The target is a YciI family protein from Saccharomonospora, possibly just one domain of it. The site takes in a helical surface and a neighbouring strand, and the binder is a nanobody.

Target sequence: MYVVLLSYTAPQTEIDYRLPEHTDWLSRQYEHGLLLASGRRPGHEGEVLIARPVSLGKLEATVATDPLVLNDLVHHEIIEFSATRTGPELREVNEAVSH

Starting nanobody: EVQLQASGGGFVQPGGSLRLSCAASGSGFSRYSIGWFRQAPGKEREFVSAIGSAGENESYYADSVKGRFTISRDNSKNTVYLQMNSLRAEDTATYYCAPLSAPSGGRGALYWGQGTQVTVSS

Predicted starting complex, target first:
């Protein structure tokens, strides 16, 4: 699984201007089954995305299409981890039971 | 850290072909996923293609270029190529290459170096 950290690097007014396009992008990633969850970080610092265990290259290419990334409004970081413990809502991505 | 330089642009007639190169300097080229992006005058930057560290088995394309463009990499030359066939006027843009993320454990950011101009016109 992955945690994608989006850190705002631009004024809030510029982020807000692109936010509708970013929201549409998020909806496509949920429709395509990439994202499990996403939300804003407190203090206007950015956003967090939680992604399924796809290949790293696929995740990187998909994140590169985010309007916030394309317009230099965020820096992003991708943290990979093995989801060996999950709550019941996330059983389908529990890597301990797929072995 | 990797530094990328795009080249190989030019003037071409519709239906023609060009090959772009993205040459790397610095270390760790084989670890990076590399993306091609483009921006036409008065338009926003868009994703074109990407290639992962596994090479052609890990390639991605925008729908607008799928079937016409082919991305490849040669790690021995620290270079990514974009072969562009069946070019159309709407492919006219400045083309950029960039790493898709920082190395593991670092902060990722796209860095937009100098681009190479592609002009498709009769």
């Amino acid at each position: 699984m992955y945690v994608v950290l989006l850190s705002y690097t631009a004024p809030q007014t510029e982020i807000d201007y692109r936010l509708p396009e970013h929201t549409d992008w998020l909806s496509r990633q949920y429709e395509h089954g990439l994202l499990l969850a996403s939300g804003r970080r407190p203090g206007h610092e950015g956003e967090v995305l939680i992604a399924r265990p796809v290949s790293l290259g696929k995740l990187e290419a998909t994140v590169a299409t985010d309007p916030l990334v394309l317009n230099d409004l965020v820096h992003h970081e991708i943290i990979e981890f093995s989801a060996t413990r999950t709550g019941p809502e996330l059983r389908e991505v529990n890597e301990a039971v797929s072995h | 850290e990797v530094q990328l330089q795009a080249s190989g642009g030019g003037f071409v007639q519709p239906g023609g072909s060009l090959r772009l190169s993205c040459a790397a300097s610095g270390s760790g080229f084989s670890r990076y996923s590399i993306g091609w992006f483009r921006q036409a005058p008065g338009k926003e930057r868009e994703f074109v293609s990407a290639i992962g560290s596994a090479g052609e088995n890990e390639s991605y394309y925008a729908d607008s270029v799928k079937g016409r463009f082919t991305i490849s990499r040669d790690n021995s030359k620290n270079t990514v190529y974009l072969q562009m066939n069946s070019l159309r006027a709407e492919d006219t843009a400045t083309y950029y290459c960039a790493p898709l993320s920082a190395p593991s454990g670092g902060r990722g950011a796209l860095y937009w170096g100098q681009g190479t101009q592609v002009t498709v016109s009769s």

Residues are numbered sequentially along each chain, not by an antibody scheme. Every structure and outcome here is a model's prediction, with nothing measured in the lab. Each variant makes one swap in the parent, the best design up to that point.

## Variant 1: Arg107Pro

Arg107Pro, in CDR3, gives a better predicted binder. The arginine only grazes the target's Ser7, His76 and Glu77, and the proline has no consistent contact at this stage. Elsewhere, the binder's Glu58 loses its hydrogen bond to the backbone of target Gly57. The contacts don't explain the gain, though proline may help by stiffening a glycine-rich loop. This variant becomes the parent.

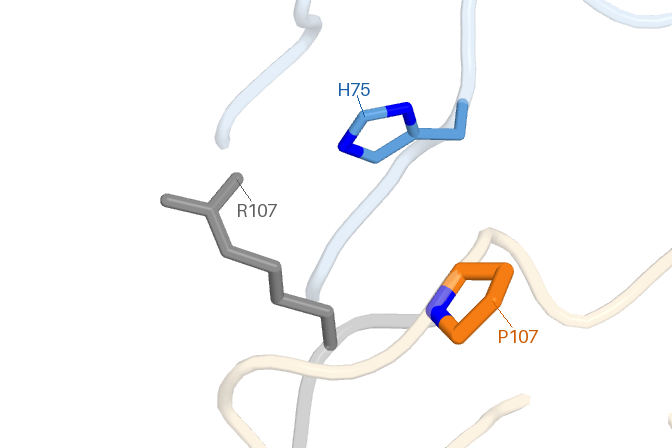
Arg107Pro near target His75, with the old binder laid onto the new pose; in the close-ups, old side chains are gray, new ones orange and target residues blue. Only one of the repeated predictions is pictured each time, with dashes for its possible hydrogen bonds; the text goes by what most predictions agree on, which may be fewer bonds.

## Variant 2: Gly105Ala

With Gly105Ala, also in CDR3, the nanobody is less likely to bind, by the model. The glycine brushes target Glu77, while the alanine has no lasting contact. The binder's Glu58 regains its bond to target Gly57 and its Ala109 settles against target His75, yet the design still falls behind. Perhaps the loop needs a backbone shape that glycine adopts more easily. Gly105 stays.

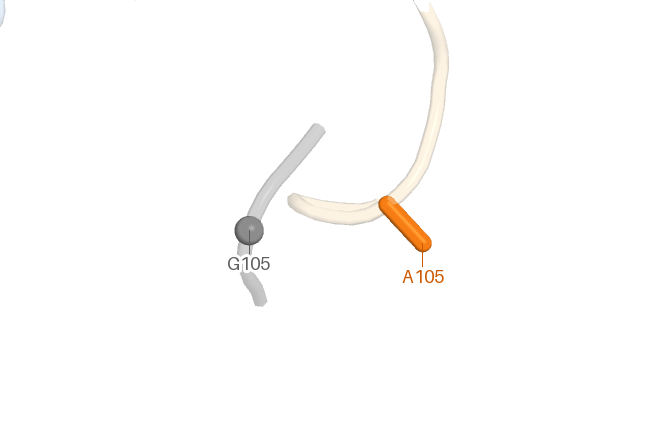
Gly105Ala, with the old binder laid onto the new pose and no target residue close enough to draw.

## Variant 3: Leu100Tyr

Leu100Tyr makes a far poorer predicted binder. In the parent, this CDR3 leucine rests against target Glu60 while its backbone hydrogen-bonds to target His76, linking the helix to the strand. With tyrosine, the model cannot place the nanobody reliably, so there are no new contacts to read. The ring may be too bulky for the space, and the swap is dropped.

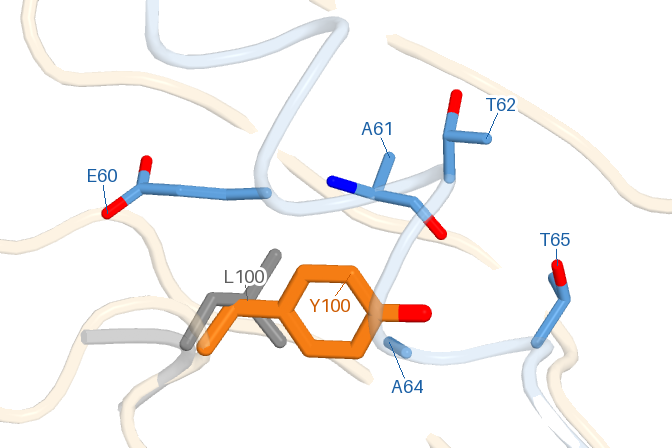
Leu100Tyr laid onto the parent's pose, beside target Glu60, Ala61, Ala64 and Thr65.

## Variant 4: Leu100Arg

The Leu100Arg variant is much less likely to bind, by the model. Arginine might seem a natural partner for target Glu60, which the leucine lies against, but again no trustworthy pose emerges. A long, charged side chain is probably hard to accommodate where a compact hydrophobic one fits. The parent keeps its leucine.

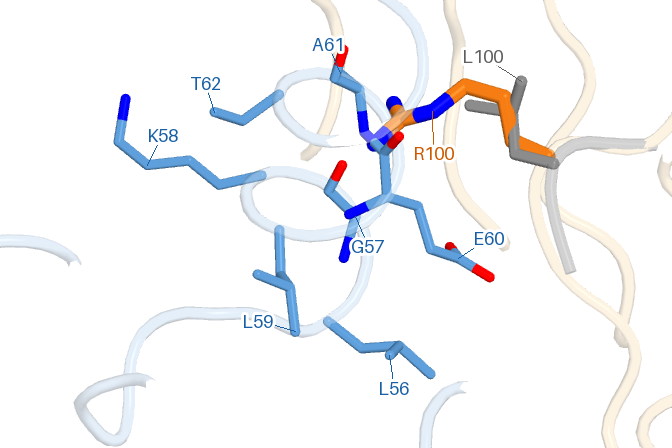
Leu100Arg laid onto the parent's pose, along the target helix from Leu56 to Thr62.

## Variant 5: Glu58Gly

Glu58Gly, in CDR2, yields a poorer predicted binder. The parent's glutamate makes only glancing contact with target Ser55, and glycine has no stable contact at all. That is little to lose, so extra backbone flexibility in CDR2 may be part of the cost. Glu58 is retained.

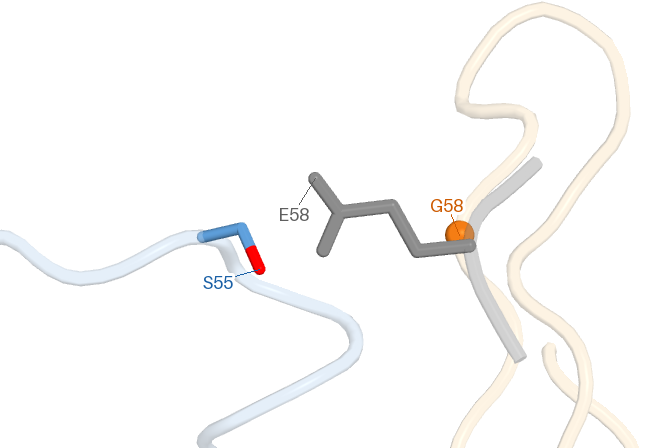
Glu58Gly next to target Ser55.

## Variant 6: Leu100Val

Binding becomes far less likely, by the model, with Leu100Val. The leucine's contacts with target Glu60 and His76 give way to a complex too uncertain to interpret. Valine is hydrophobic and smaller, so excess bulk or charge cannot be the whole story here. Leucine's particular reach and shape seem to matter, and it stays.

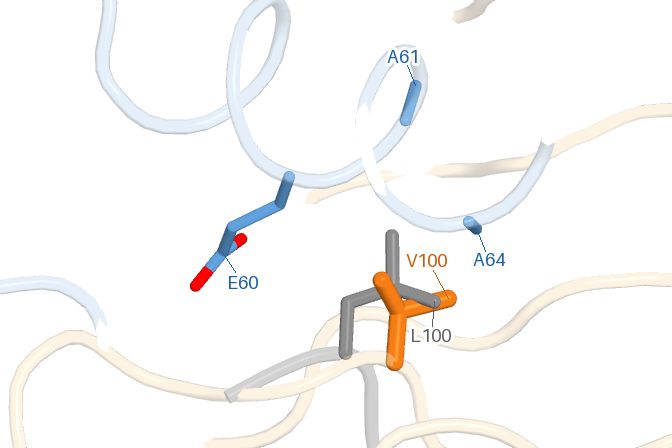
Leu100Val beside target Glu60, Ala61 and Ala64.

## Variant 7: Ser33Gln

Ser33Gln, in CDR1, is a far poorer predicted binder. The serine hydrogen-bonds to target Glu60. Glutamine keeps that bond, and also lies against target Gly57 and bonds to its backbone, while the binder's Leu100 picks up target Ala64. The added contacts don't account for the drop, but the longer side chain may crowd the helix. The swap is not kept.

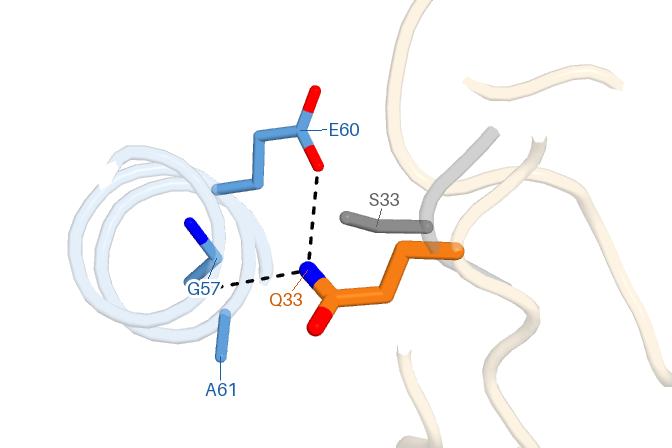
Ser33Gln with target Gly57, Glu60 and Ala61.

## Variant 8: Ser33Ala

Ser33Ala leaves the nanobody less likely to bind, by the model. Alanine is serine without the hydroxyl, and the hydrogen bond to target Glu60 dwindles to a faint touch. This is a fairly clean sign that the hydroxyl contributes, presumably by giving the carboxylate a partner. The parent is unchanged.

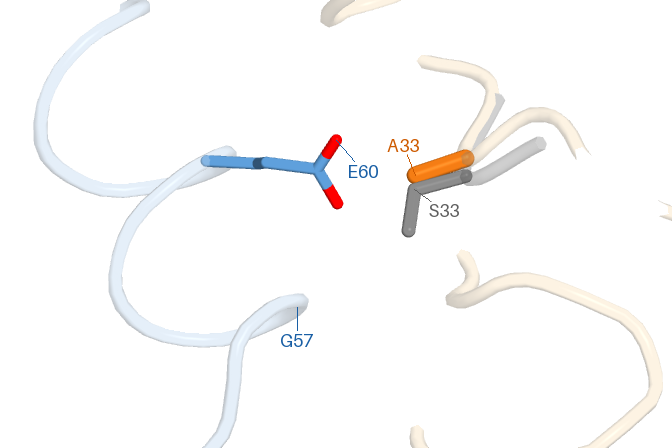
Ser33Ala near target Gly57 and Glu60.

## Variant 9: Ser33Gly

Ser33Gly also gives a poorer predicted binder. Like alanine, glycine cannot replace the serine's hydrogen bond and only skims target Glu60. Both small residues cost less than glutamine, which suggests that an unfilled space is easier to tolerate here than an overfilled one. Serine remains.

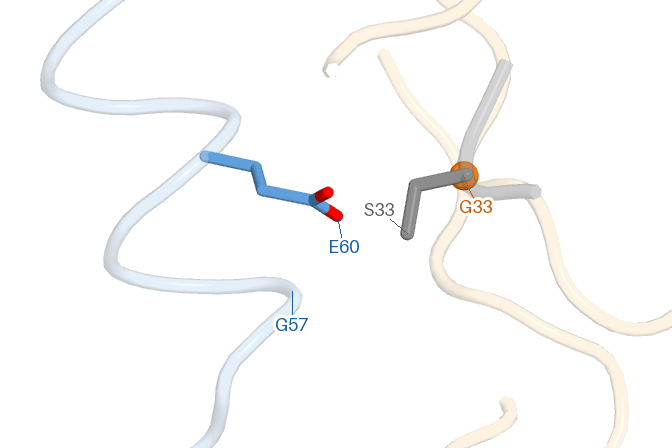
Ser33Gly near target Gly57 and Glu60.

## Variant 10: Ser33Asp

By the model, Ser33Asp is far less likely to bind. The nanobody moves to a different pose, where residue 33 has left target Glu60 to form a salt bridge with target Arg28 and hydrogen bonds with Gln29 and Thr65. The salt bridges from binder Glu44 to target Arg18 and from binder Arg45 to target Asp72 disappear, as does binder Tyr60's contact with target Ala61. Repulsion between the aspartate and Glu60 is a plausible cause of the move. The variant is set aside.

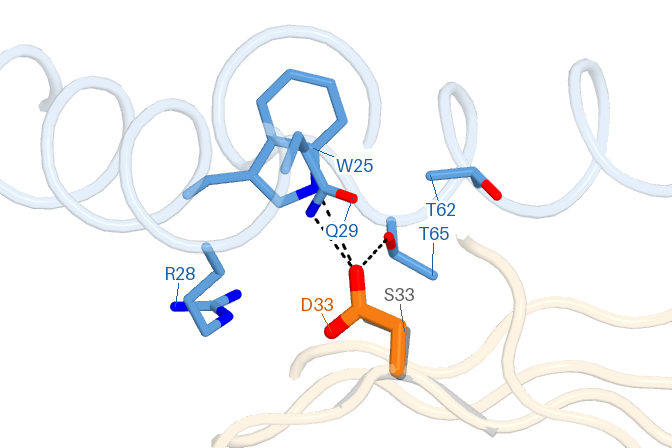
Ser33Asp among target Trp25, Arg28, Gln29, Thr62 and Thr65, with the old binder laid onto the new pose.

## Variant 11: Leu110Ile

Leu110Ile, in CDR3, is about as good a predicted binder as the parent. Leucine sits against target Val69, whereas isoleucine leans on target His76, and the binder's Ala109 gains contact with target His75. One set of close contacts seems to stand in for the other. With no clear gain, Leu110 stays.

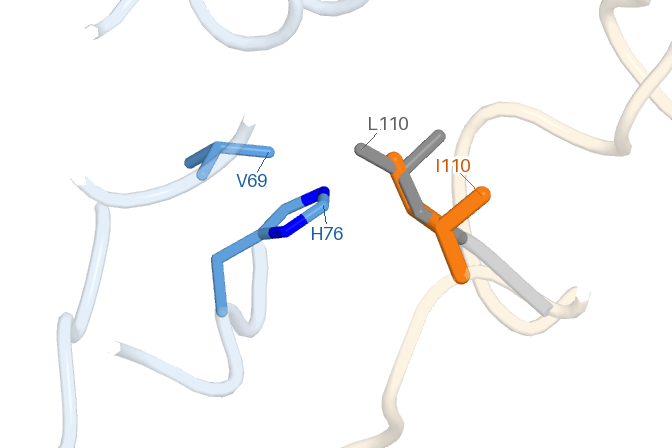
Leu110Ile with target Val69 and His76.

## Variant 12: Glu56Tyr

The CDR2 swap Glu56Tyr produces a poorer predicted binder. In the current parent, the glutamate lies against target Leu56 and hydrogen-bonds to the backbone of target Leu56 and Gly57. Tyrosine holds none of these contacts. Backbone NH groups at the start of a helix often welcome a carboxylate, and an aromatic ring would be a poor substitute in that role. Glu56 is kept.

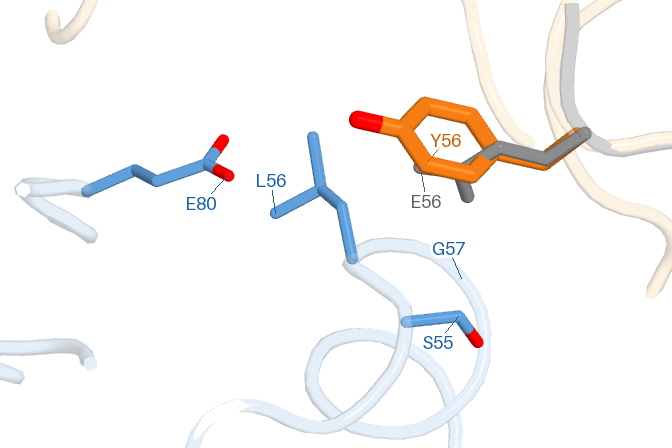
Glu56Tyr near target Ser55, Leu56, Gly57 and Glu80.

## Variant 13: Gly108His

Gly108His, in CDR3, makes the nanobody more likely to bind, by the model. The glycine had a backbone-to-backbone hydrogen bond with target His76 in the starting design, but only grazes it in the parent. Histidine restores that bond, adds further hydrogen bonding through the backbone and nestles against His76. A residue with a side chain and less freedom than glycine probably holds the loop more firmly against the target's strand. This variant is the new parent, carrying Pro107 and His108.

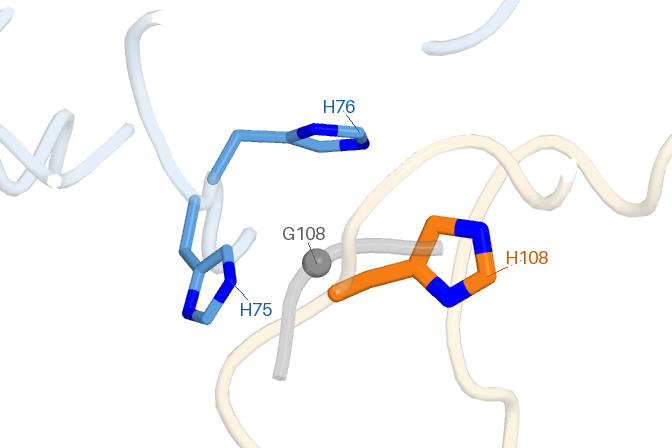
Gly108His beside target His75 and His76.

## Variant 14: Ser33Phe

Ser33Phe turns the new parent into a much poorer predicted binder. The ring presses against target Gly57 and Glu60 but cannot replace serine's hydrogen bond to Glu60. The binder's Glu56 loses its hold on target Leu56 and Gly57, although its Glu44 gains a hydrogen bond to target Asn71. As with glutamine, crowding is a likely factor, here compounded by the loss of a polar partner. Ser33 stays.

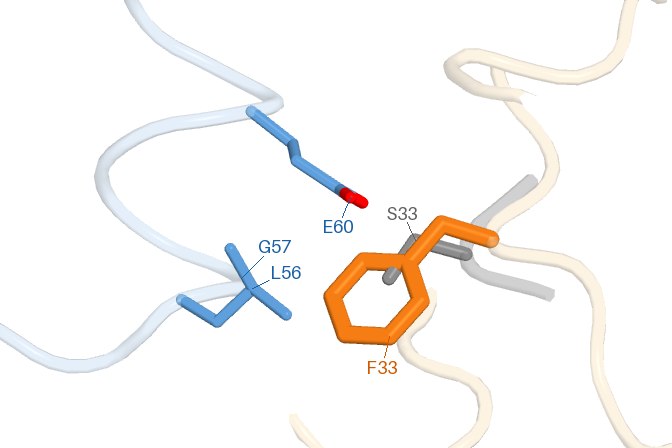
Ser33Phe with target Leu56, Gly57 and Glu60.

## Variant 15: Ala109Ser

With Ala109Ser in CDR3, the nanobody is about equally likely to bind, by the model. Alanine touches target His75 only lightly, and serine forms a hydrogen bond to it. The new bond may do little more than repay the cost of taking the polar groups away from water. The swap is not carried forward.

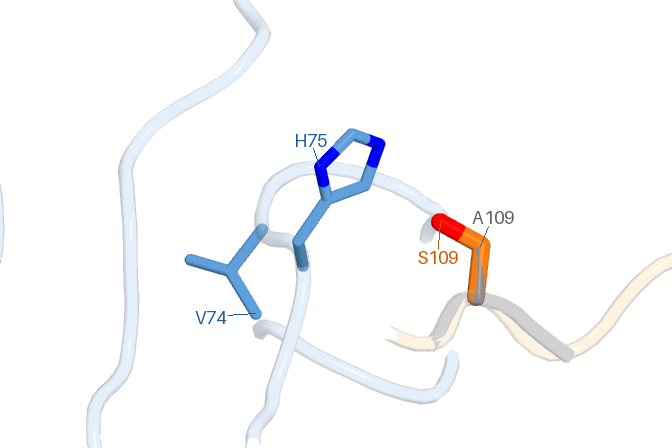
Ala109Ser beside target Val74 and His75.

## Variant 16: Leu100Val

Leu100Val, now tried with His108 in place, is a far poorer predicted binder. This time there is a pose to inspect: valine keeps the backbone hydrogen bond to target His76 but contacts target Ala64 in place of Glu60. The backbone bond alone is evidently not enough, which supports the idea that leucine's side-chain fit is important. The parent stands.

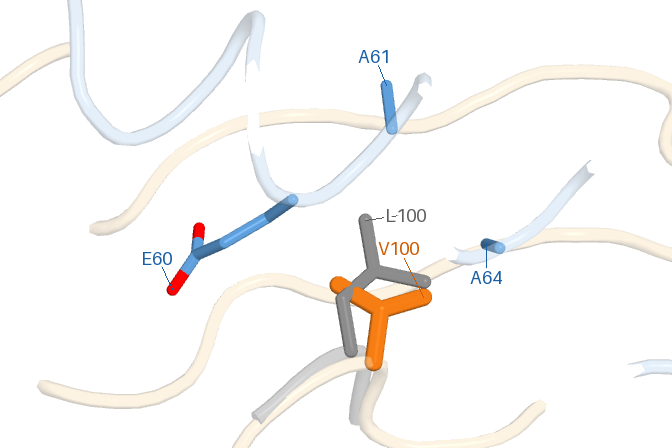
Leu100Val in the His108 parent, beside target Glu60, Ala61 and Ala64.

## The best design and what the predictions favor

The best design is variant 13, which combines Arg107Pro and Gly108His. It is a far better predicted binder than the start, and the model is confident in its interface.

Final nanobody: EVQLQASGGGFVQPGGSLRLSCAASGSGFSRYSIGWFRQAPGKEREFVSAIGSAGENESYYADSVKGRFTISRDNSKNTVYLQMNSLRAEDTATYYCAPLSAPSGGPHALYWGQGTQVTVSS

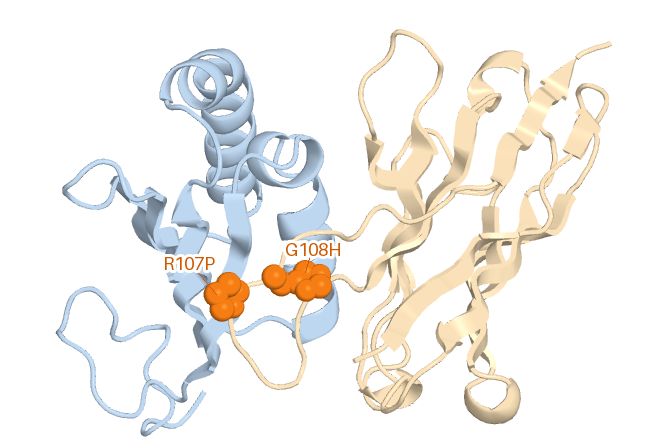
The final complex, with the target pale blue, the binder pale orange and the side chains changed from the start as orange spheres.

The predictions are most demanding around target Glu60, which meets the binder's Ser33, Leu100 and Ser101. They favor a small, neutral hydrogen-bond donor at binder position 33 and leucine at 100. In CDR2, they favor keeping Glu56 and Glu58, which in the final design hydrogen-bond to the target's Gly57 backbone and Ser55, respectively.

Along the target's strand, they favor what looks like a more constrained CDR3. The binder's Pro107 now lies against target His75, His108 pairs with His76, and the Gly106 backbone bonds to Glu77. Binder position 109 accepts alanine or serine, and 110 leucine or isoleucine.

The framework supplies much of the remaining interface, though no swap tests it. The binder's Phe37, Phe47 and Tyr60 cover the helical surface, including target Ala61, Ala64, Thr65 and Leu70. Binder Glu44 forms a salt bridge with target Arg18, while Arg45 and Trp112 engage target Asp72.

On these predictions, avoid bulk, negative charge or loss of the hydroxyl at binder position 33, and tyrosine, arginine or even valine at 100. Avoid stripping the CDR2 glutamates or replacing Gly105 with alanine, and don't assume that an extra contact means a better predicted binder.